# Reading a nanobody interface on an ABM domain-containing protein

A methionine on a strand offers its flexible, nonpolar side chain at the heart of this binding site, with helices and loops around it. The target is an ABM domain-containing protein from Pseudoteredinibacter, and the binder is a nanobody. All structures and binding effects described here come from a structure prediction model, not from experiments.

Target sequence: MQNSVIELVTFRCKDGVSQDAMTKTANAMEAFLHSQNGFIYRSLSRDEDDVWHDIIYWQTQEAAKQAGENFMRDAQCQDMMAHIDPKSVRMRHMQACSEIISCES

Starting nanobody: QVQLVESGGGLVQAGGSLRLSCGASGTTGYIERMGWYRQASGKQRELVASIIYFGLTDYADSVKGRFTISRDNAKNTVYLQMNSLKPEDTAVYYCKATGSESPEEEEYWGQGTQVTVSS

Predicted starting complex, target first:
């Protein structure tokens, strides 16, 4: 069983974008993400410095790559991207070396 | 090593259009950001447009509404559609590709392609 591939994107929003506006457009991506082969989990968070962290777990690097190609054409993804300051974006992919999850019944 | 090859430059009349292409080869990973910079004679190189792997774009104010950047991730190719060209757009246009945020920042530049806009 292969561990996940983690996609991490950090960014700041454009001036005037509220936390609620960003969160709403992020939530609107749910159908898109569920349609992507290999999608596991996504969280979006904001730290004390107003840097947002969009963290997506994929089954494989190939799944992450294909989803990235599909993001560009999806209207809901474009709505979220419109809130982002493009100069602030940093992106990386990481192979998870250790994964521990809670057991839930 | 990533190698960048530009094409599509040339001479065009004011008001005309050109489309630049830049293909990247030699990569084994993601190219996070691709874009176009330009350098007019006697001036510093400046950003024209950039696009991130998932499609987020950034444009210089001087080209907004006239230039459109796009990318084809399957071909690792970035395009710049330049419409309503002006003499002040005359410059050498360079393709740039940027890798991850690793401690060793990987930046790659093309050789440049001349765009000349006559009045």
């Amino acid at each position: 069983m292969q561990n996940s591939v983690i996609e991490l994107v950090t960014f700041r929003c454009k001036d005037g974008v509220s936390q609620d506006a960003m969160t709403k457009t992020a939530n609107a991506m749910e159908a898109f993400l569920h349609s992507q082969n290999g999608f596991i989990y996504r969280s979006l968070s904001r730290d004390e410095d107003d840097v947002w962290h969009d963290i997506i777990y994929w089954q494989t690097q190939e799944a992450a790559k294909q989803a990235g190609e599909n993001f560009m054409r999806d209207a809901q993804c474009q709505d979220m991207m419109a809130h982002i300051d493009p100069k602030s974006v940093r992106m990386r992919h990481m192979q998870a070396c250790s994964e521990i999850i809670s057991c839930e019944s | 090593q990533v190698q960048l090859v530009e094409s599509g430059g040339g001479l065009v009349q004011a008001g005309g259009s050109l489309r630049l292409s830049c293909g990247a080869s030699g990569t084994t990973g993601y190219i996070e950001r691709m874009g176009w910079y330009r350098q007019a004679s006697g001036k510093q190189r400046e950003l024209v447009a950039s696009i991130i792997y998932f499609g987020l774009t950034d444009y210089a104010d001087s080209v907004k509404g006239r230039f459109t950047i796009s990318r084809d991730n399957a071909k690792n190719t970035v395009y710049l559609q330049m419409n309503s060209l002006k003499p002040e757009d005359t410059a050498v246009y360079y393709c740039k590709a940027t890798g991850s945020e690793s401690p060793e920042e990987e930046e790659y530049w093309g050789q440049g392609t001349q765009v000349t806009v006559s009045s």

Numbering is sequential along each chain and follows no antibody scheme. That methionine is target M91, initially contacted by binder E32 in the CDR1 loop and Y53 and F54 in CDR2. Every substitution is in the binder, and each trial starts from, and is compared with, the best design so far.

## CDR2 and the nonpolar patch

Trial 1. What happens with F54I in CDR2 and S100D in CDR3?

Result: A large predicted loss. F54 packs against target V9, F71, M81, V89 and M91, whereas isoleucine misses both valines. Binder Y30 also loses its hydrogen bond to the target Q61 backbone. D100 gains contact with target R92 and a hydrogen bond to the H93 backbone, so poorer filling of the nonpolar patch is the likelier cause.

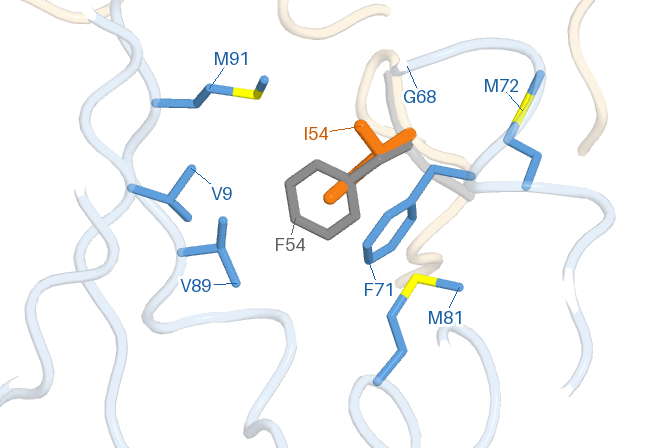
F54I near target V9, F71, M81, V89 and M91, with the old side chain gray, the new one orange and target residues blue. Only one of the repeated predictions is pictured each time, with dashes for its possible hydrogen bonds; the text counts only contacts that most of the models share.

Trial 2. How does the design fare with F54H, G55L and E101S?

Result: Binding is predicted to diminish sharply. The model finds no reliable pose, so the new contacts are unknown. G55 only grazed target M72 and M81, and E101 had no stable partner. Histidine may be too polar for the patch, or leucine may crowd the loop.

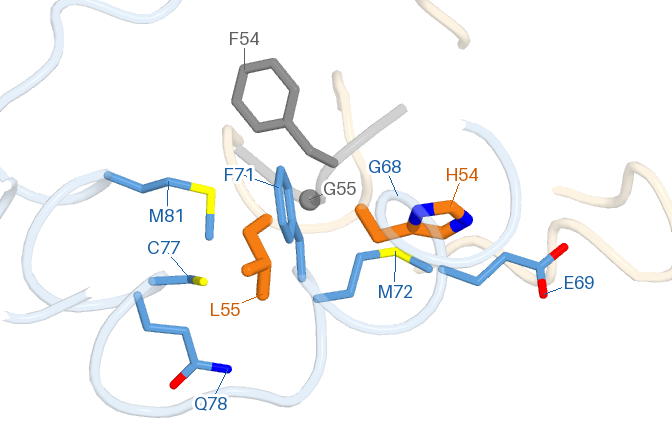
F54H and G55L, laid onto the earlier design's pose, near target F71, M72 and M81.

## The flanks of the site

Trial 3. What follows from Y30P, L56K and D58L?

Result: The predicted loss is large, again without a dependable pose. Y30 had lain against target Q61, K65 and H93, L56 against M81, I84 and P86, and D58 had formed a salt bridge with K87. Putting a charge on a nonpolar surface, removing a charge pair and constraining CDR1 could each contribute.

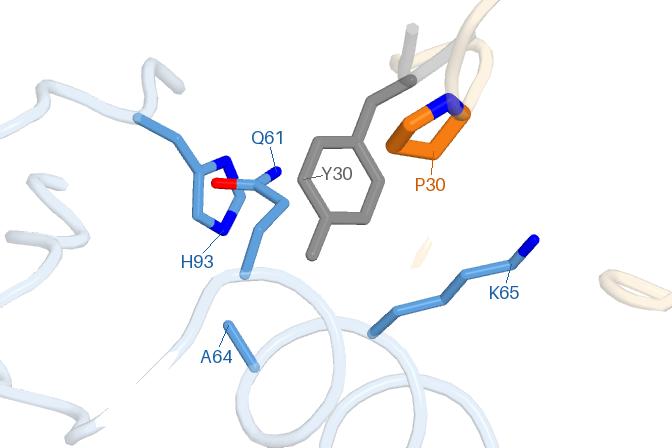
Y30P, laid onto the earlier design's pose, beside target Q61, K65 and H93.

Trial 4. What do Y30I and I52F do together?

Result: They are predicted to boost binding. I30 keeps tyrosine's packing against target Q61, K65 and H93, without its hydrogen bonds. F52 reaches target M91 as well as V89, plausibly covering more nonpolar surface. Binder R33 loses its hydrogen bonds to the target backbone, while E32 gains bonds to target H93 and the T28 backbone bonds to target K65. Neither substitution can be credited alone, and both are carried forward.

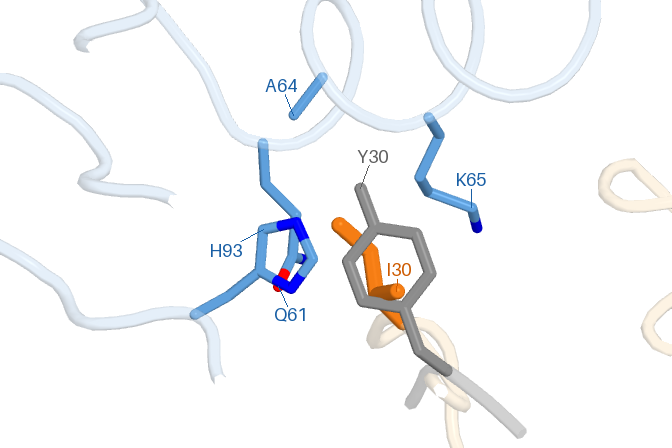
Y30I beside target Q61, A64, K65 and H93.

Trial 5. How do G29P in CDR1 and E101I in CDR3 affect binding?

Result: A predicted loss. P29, like glycine, only brushes target Q61 and K65. I101 skims Q61 and H93, where glutamate had no lasting contact, and binder S100 gains a hydrogen bond to the target H93 backbone. These contacts do not explain the outcome.

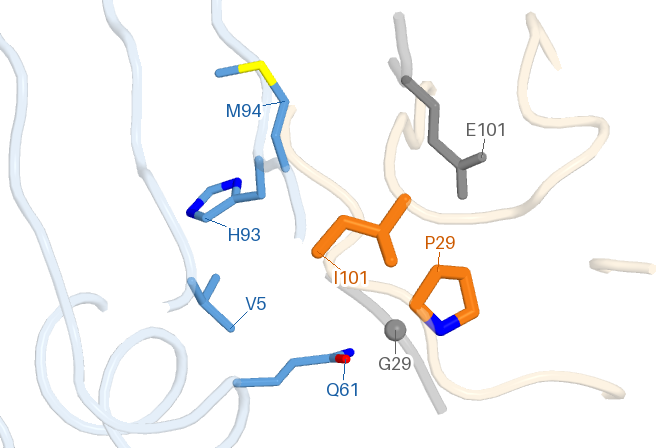
G29P and E101I near target V5, Q61, H93 and M94.

Trial 6. What comes of combining T28Y, F54G and T57H?

Result: The combination is predicted to diminish binding greatly. Glycine has no side chain to replace F54's packing against target F71, M81 and M91, which is probably the main cost. Y28 also loses the backbone hydrogen bond to target K65, while position 57 stays at the fringe of target P86.

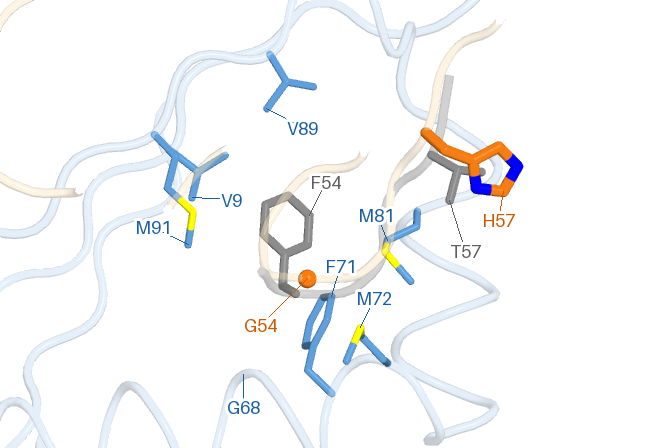
F54G and T57H with target F71, M72, M81 and M91.

Trial 7. Where do D58Y and E105V take the design?

Result: To a predicted loss. Y58 rests against target P86 and K87 but cannot form aspartate's salt bridge with the lysine. Position 105 has no stable target contact before or after, which points to the missing charge pair as the likely reason.

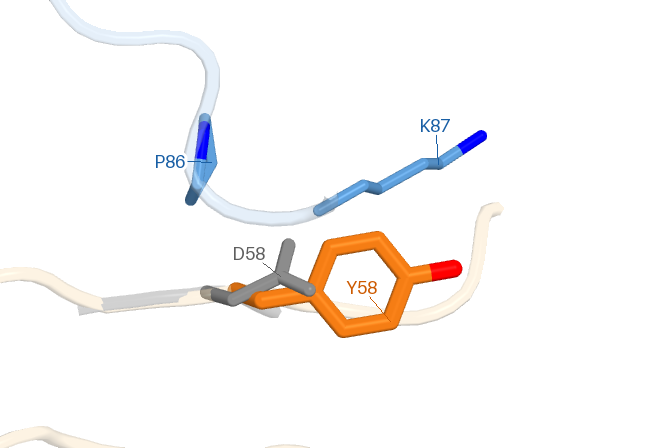
D58Y beside target P86 and K87.

## The target strand from M91 to H93

Trial 8. What is the effect of T28D and E32I, both in CDR1?

Result: The pair is predicted to diminish binding. E32 lay along target M91, R92 and H93, hydrogen bonding to the histidine's side chain and backbone. Isoleucine's side chain cannot make such bonds and keeps only the M91 contact. D28 also gives up the backbone bond to target K65, so either change may be responsible.

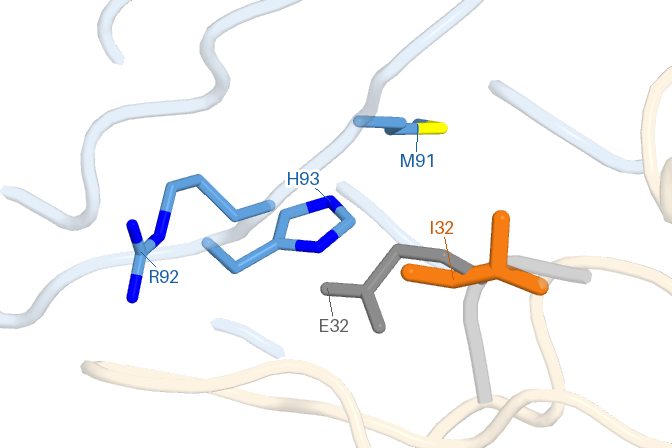
E32I beside target M91, R92 and H93.

Trial 9. How does binding respond to Y53N, S100D and E105Q?

Result: With a predicted gain. N53 retains contact only with target M91, giving up tyrosine's wider packing and its hydrogen bonds to E7 and H93. S100 had touched target R92 and bonded to the M91 backbone. D100 instead forms a salt bridge with R92 and bonds to the H93 backbone. Q105 takes over the M91 backbone bond and lies against R92, where E105 had no regular contact.

A closer fit of CDR3 to the strand plausibly outweighs what tyrosine supplied. S100D also appears in trial 1, so it does not ensure a gain in every setting. All three substitutions join the best design so far.

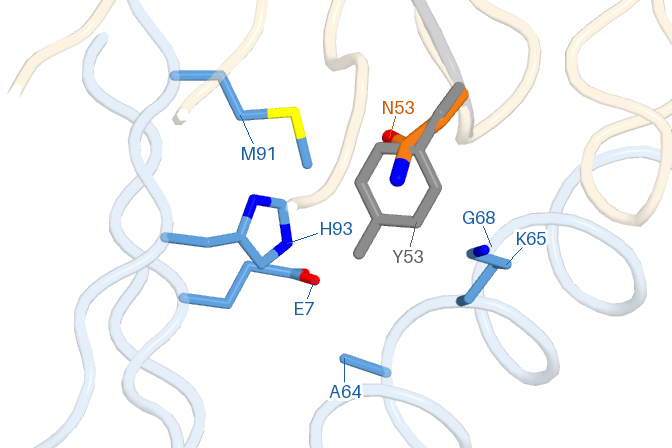
Y53N near target E7, G68, M91 and H93.

## Between the helices and the strand

Trial 10. What happens when F54L accompanies D58S?

Result: A large loss is predicted. L54 meets target G68 and F71 but no longer packs against M81 or M91, and S58 loses the salt bridge to K87. Binder E32's hydrogen bonds to target H93 vanish too, suggesting that changes in CDR2 shift how CDR1 sits.

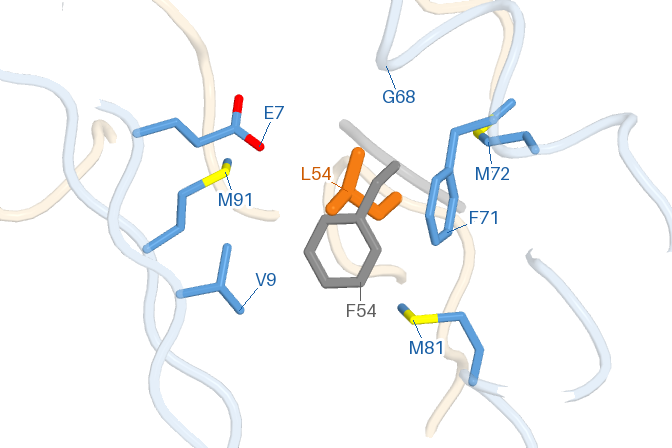
F54L among target G68, F71, M81 and M91.

Trial 11. What should we expect from I30V and N53F?

Result: They are predicted to diminish binding substantially. V30 keeps target H93 but trades Q61 for K65. F53 adds K65, G68 and H93 to asparagine's M91 contact, yet binder T28 and E32 lose their hydrogen bonds to the target. The extra packing apparently fails to compensate.

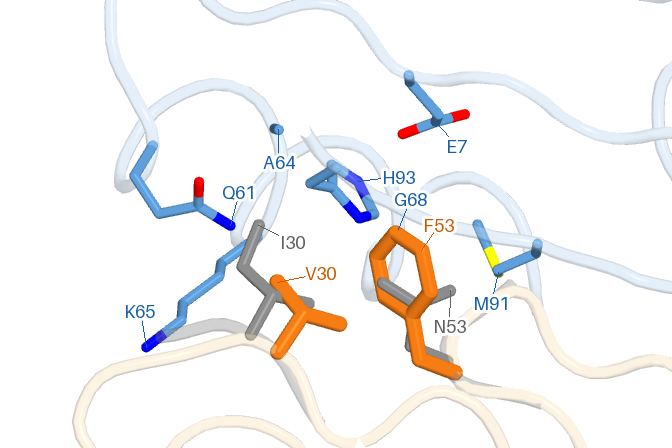
N53F and I30V near target Q61, K65, G68, M91 and H93.

Trial 12. How do T28H, N53T and G55F turn out?

Result: They bring a large predicted loss, and the binder cannot be placed with confidence. Previously, T28 bonded to target Q61, N53 touched M91, and G55 sat close to M72 and M81. Both designs with a bulky residue at 55 lack a reliable pose, hinting that the loop needs glycine's small size or flexibility, though neither isolates that change.

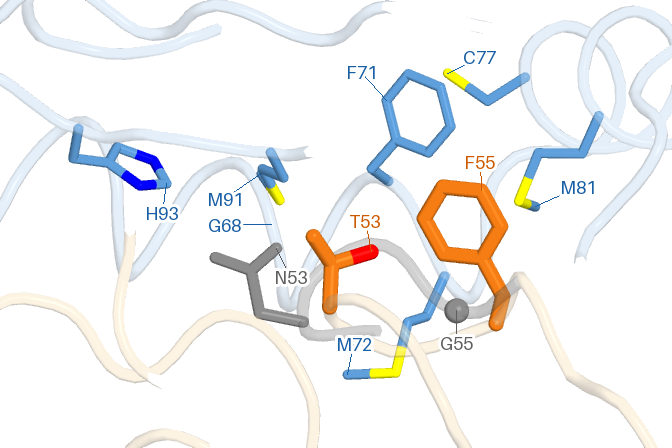
G55F and N53T, laid onto the earlier design's pose, near target M72, M81 and M91.

Trial 13. What does pairing I30S with Q105K do?

Result: Binding is predicted to diminish steeply. Small, polar serine loses isoleucine's packing against target Q61 and H93. K105 loses glutamine's hold on the target M91 backbone and R92, perhaps because the arginine repels it. The hydrogen bonds from binder T28 and E32 also disappear.

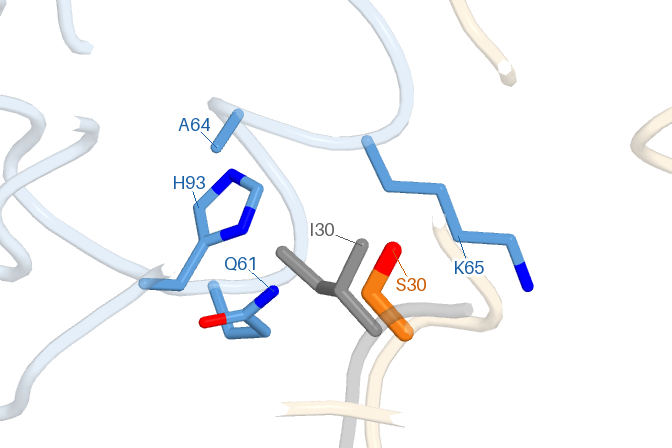
I30S beside target Q61, A64, K65 and H93.

Trial 14. What if F54L comes with D58F?

Result: The predicted loss is large, with no trustworthy pose to inspect. The variant removes both the ring that lay against target F71, M81 and M91 and the charge that paired with K87. As in trial 10, the two effects cannot be separated.

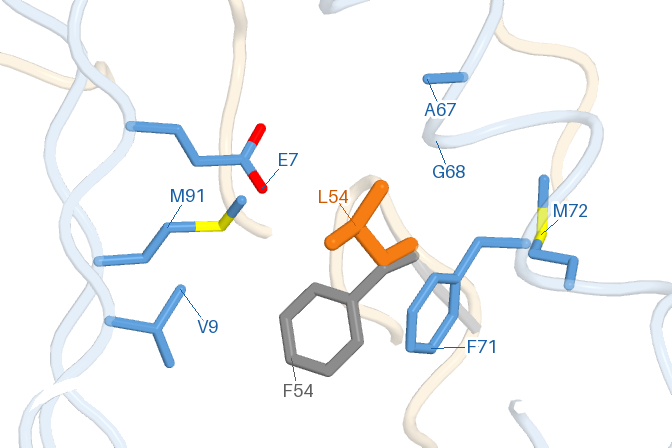
F54L, laid onto the earlier design's pose, near target V9, G68, F71 and M91.

Trial 15. How does the design respond to I30N, N53I and D100Q?

Result: With a large predicted loss. N30 exchanges isoleucine's packing for contact with target K65 and a hydrogen bond to the Q61 backbone. I53 keeps target M91 and adds K65. Neutral Q100 hardly reaches target R92 and H93, losing aspartate's salt bridge and hydrogen bond, which probably accounts for part of the decline.

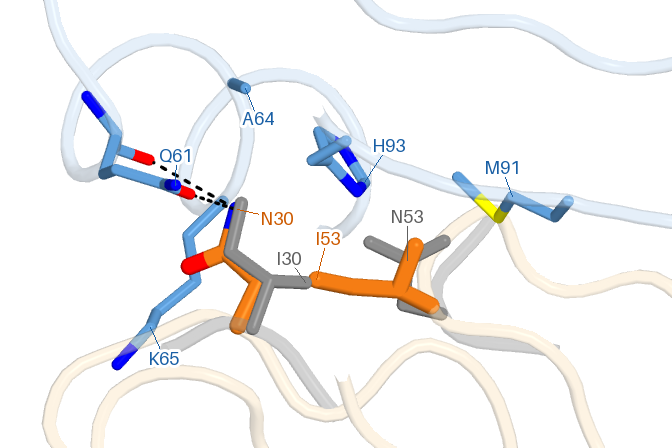
N53I and I30N near target Q61, K65, M91 and H93.

Trial 16. What follows from I30Y and F52V?

Result: These substitutions are predicted to diminish binding greatly. Y30 adds contact with target K65 and a hydrogen bond to the A64 backbone, while the smaller V52 keeps V89 but loses M91. Binder R33 regains its bonds to the target backbone as E32 loses those to H93. This roughly reverses trial 4, suggesting that positions 30 and 52 together influence how CDR1 meets the strand.

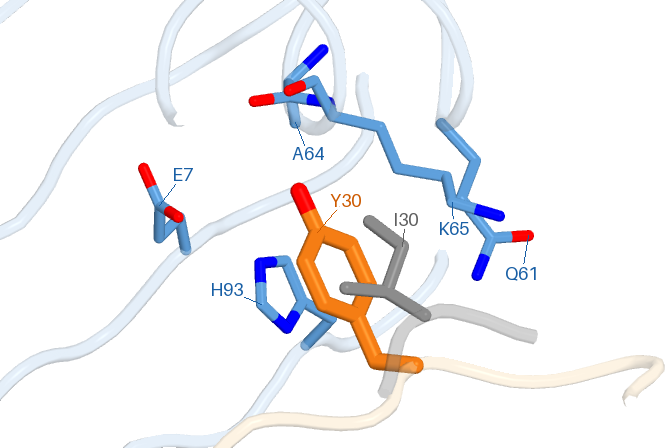
I30Y beside target Q61, A64, K65 and H93.

## Around target M81 and I84

Trial 17. What is the outcome of G29L and L56M?

Result: A predicted loss. M56 touches the same target residues as leucine, namely M81, I84, P86 and V89. Position 29 still only grazes target Q61, and binder I30 gains contact with A64. The contacts offer no clear explanation.

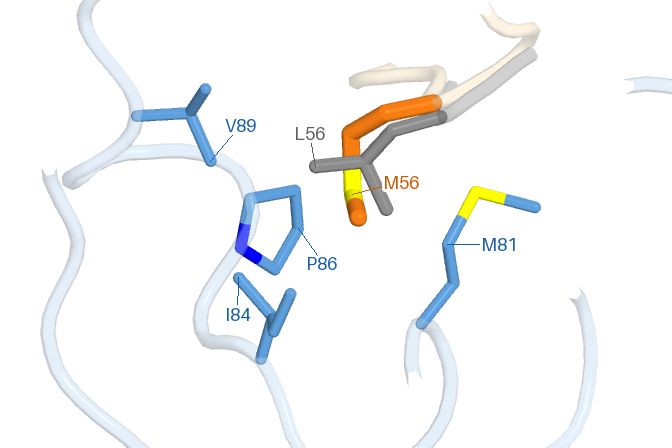
L56M against target M81, I84, P86 and V89.

Trial 18. And what if L56M is paired with F54E?

Result: This time the predicted loss is large. M56 again preserves leucine's contacts. E54 keeps target F71 and M91 but loses M81, and brings a negative charge close to target E7. Binder D100 also loses its salt bridge to target R92. Burying a carboxylate in a nonpolar patch near another acid is probably costly.

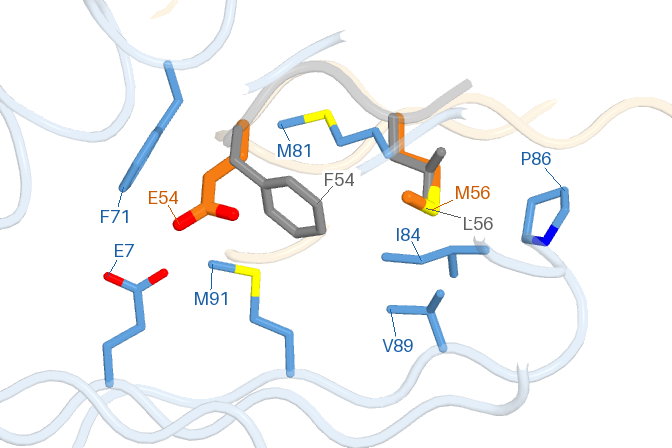
F54E and L56M near target E7, F71, M81, I84 and M91.

Trial 19. How do F52L and F54W compare with the best design so far?

Result: They are predicted to diminish binding. L52 still contacts target V89 and M91, and W54 adds I84 to phenylalanine's partners. However, binder N53 loses target M91, and T28 and D100 lose hydrogen bonds. The decline is milder than in the other trials that replace F54, perhaps because a large aromatic ring still covers the patch while displacing its neighbours.

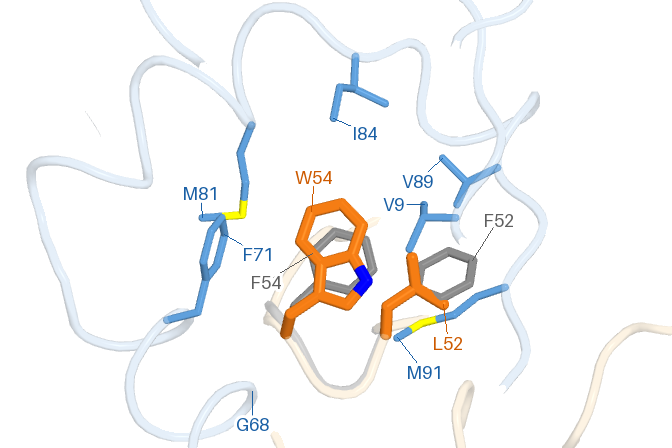
F54W and F52L among target F71, M81, I84, V89 and M91.

## The whole interface

The best design overall comes from trial 9. It carries Y30I, I52F, Y53N, S100D and E105Q, and shows a large predicted gain over the start, with a confidently modelled interface.

Final nanobody: QVQLVESGGGLVQAGGSLRLSCGASGTTGIIERMGWYRQASGKQRELVASIFNFGLTDYADSVKGRFTISRDNAKNTVYLQMNSLKPEDTAVYYCKATGDESPEQEEYWGQGTQVTVSS

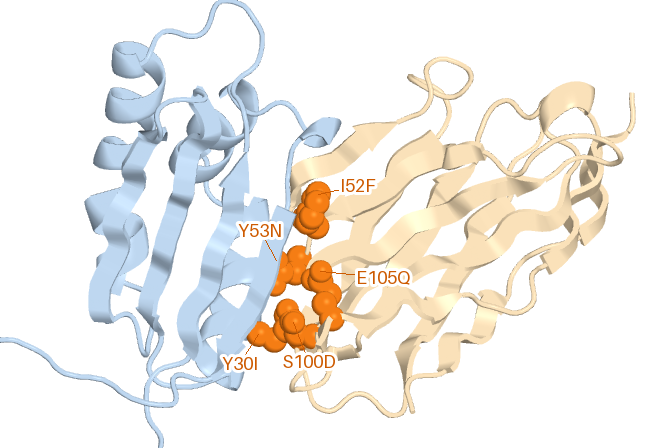
The final complex, with the target pale blue, the binder pale orange and side chains that differ from the start as orange spheres.

What does this target want from a binder? Every trial changes several residues, so preferences at single positions are inferences. In CDR2, the predictions favor phenylalanine at 54 against target F71, M81 and M91, supported by phenylalanine at 52 and leucine at 56 on the adjoining nonpolar surface. They also favor a compact asparagine at 53, glycine at 55, and aspartate at 58 to pair with target K87.

In CDR1, the predictions favor isoleucine at 30 against target Q61 and H93, with T28 and G29 retained. Along the target strand, they favor polar side chains that can bond to its backbone: binder E32 and D100 at target H93, and binder Q105 at target M91, with D100 also matching the charge of R92.

The predictions argue against shrinking or charging position 54, adding bulk at 55, removing the acids at 32, 58 and 100, or placing lysine at 105. They also discourage adding packing at one position when it comes at the expense of hydrogen bonds elsewhere in the interface.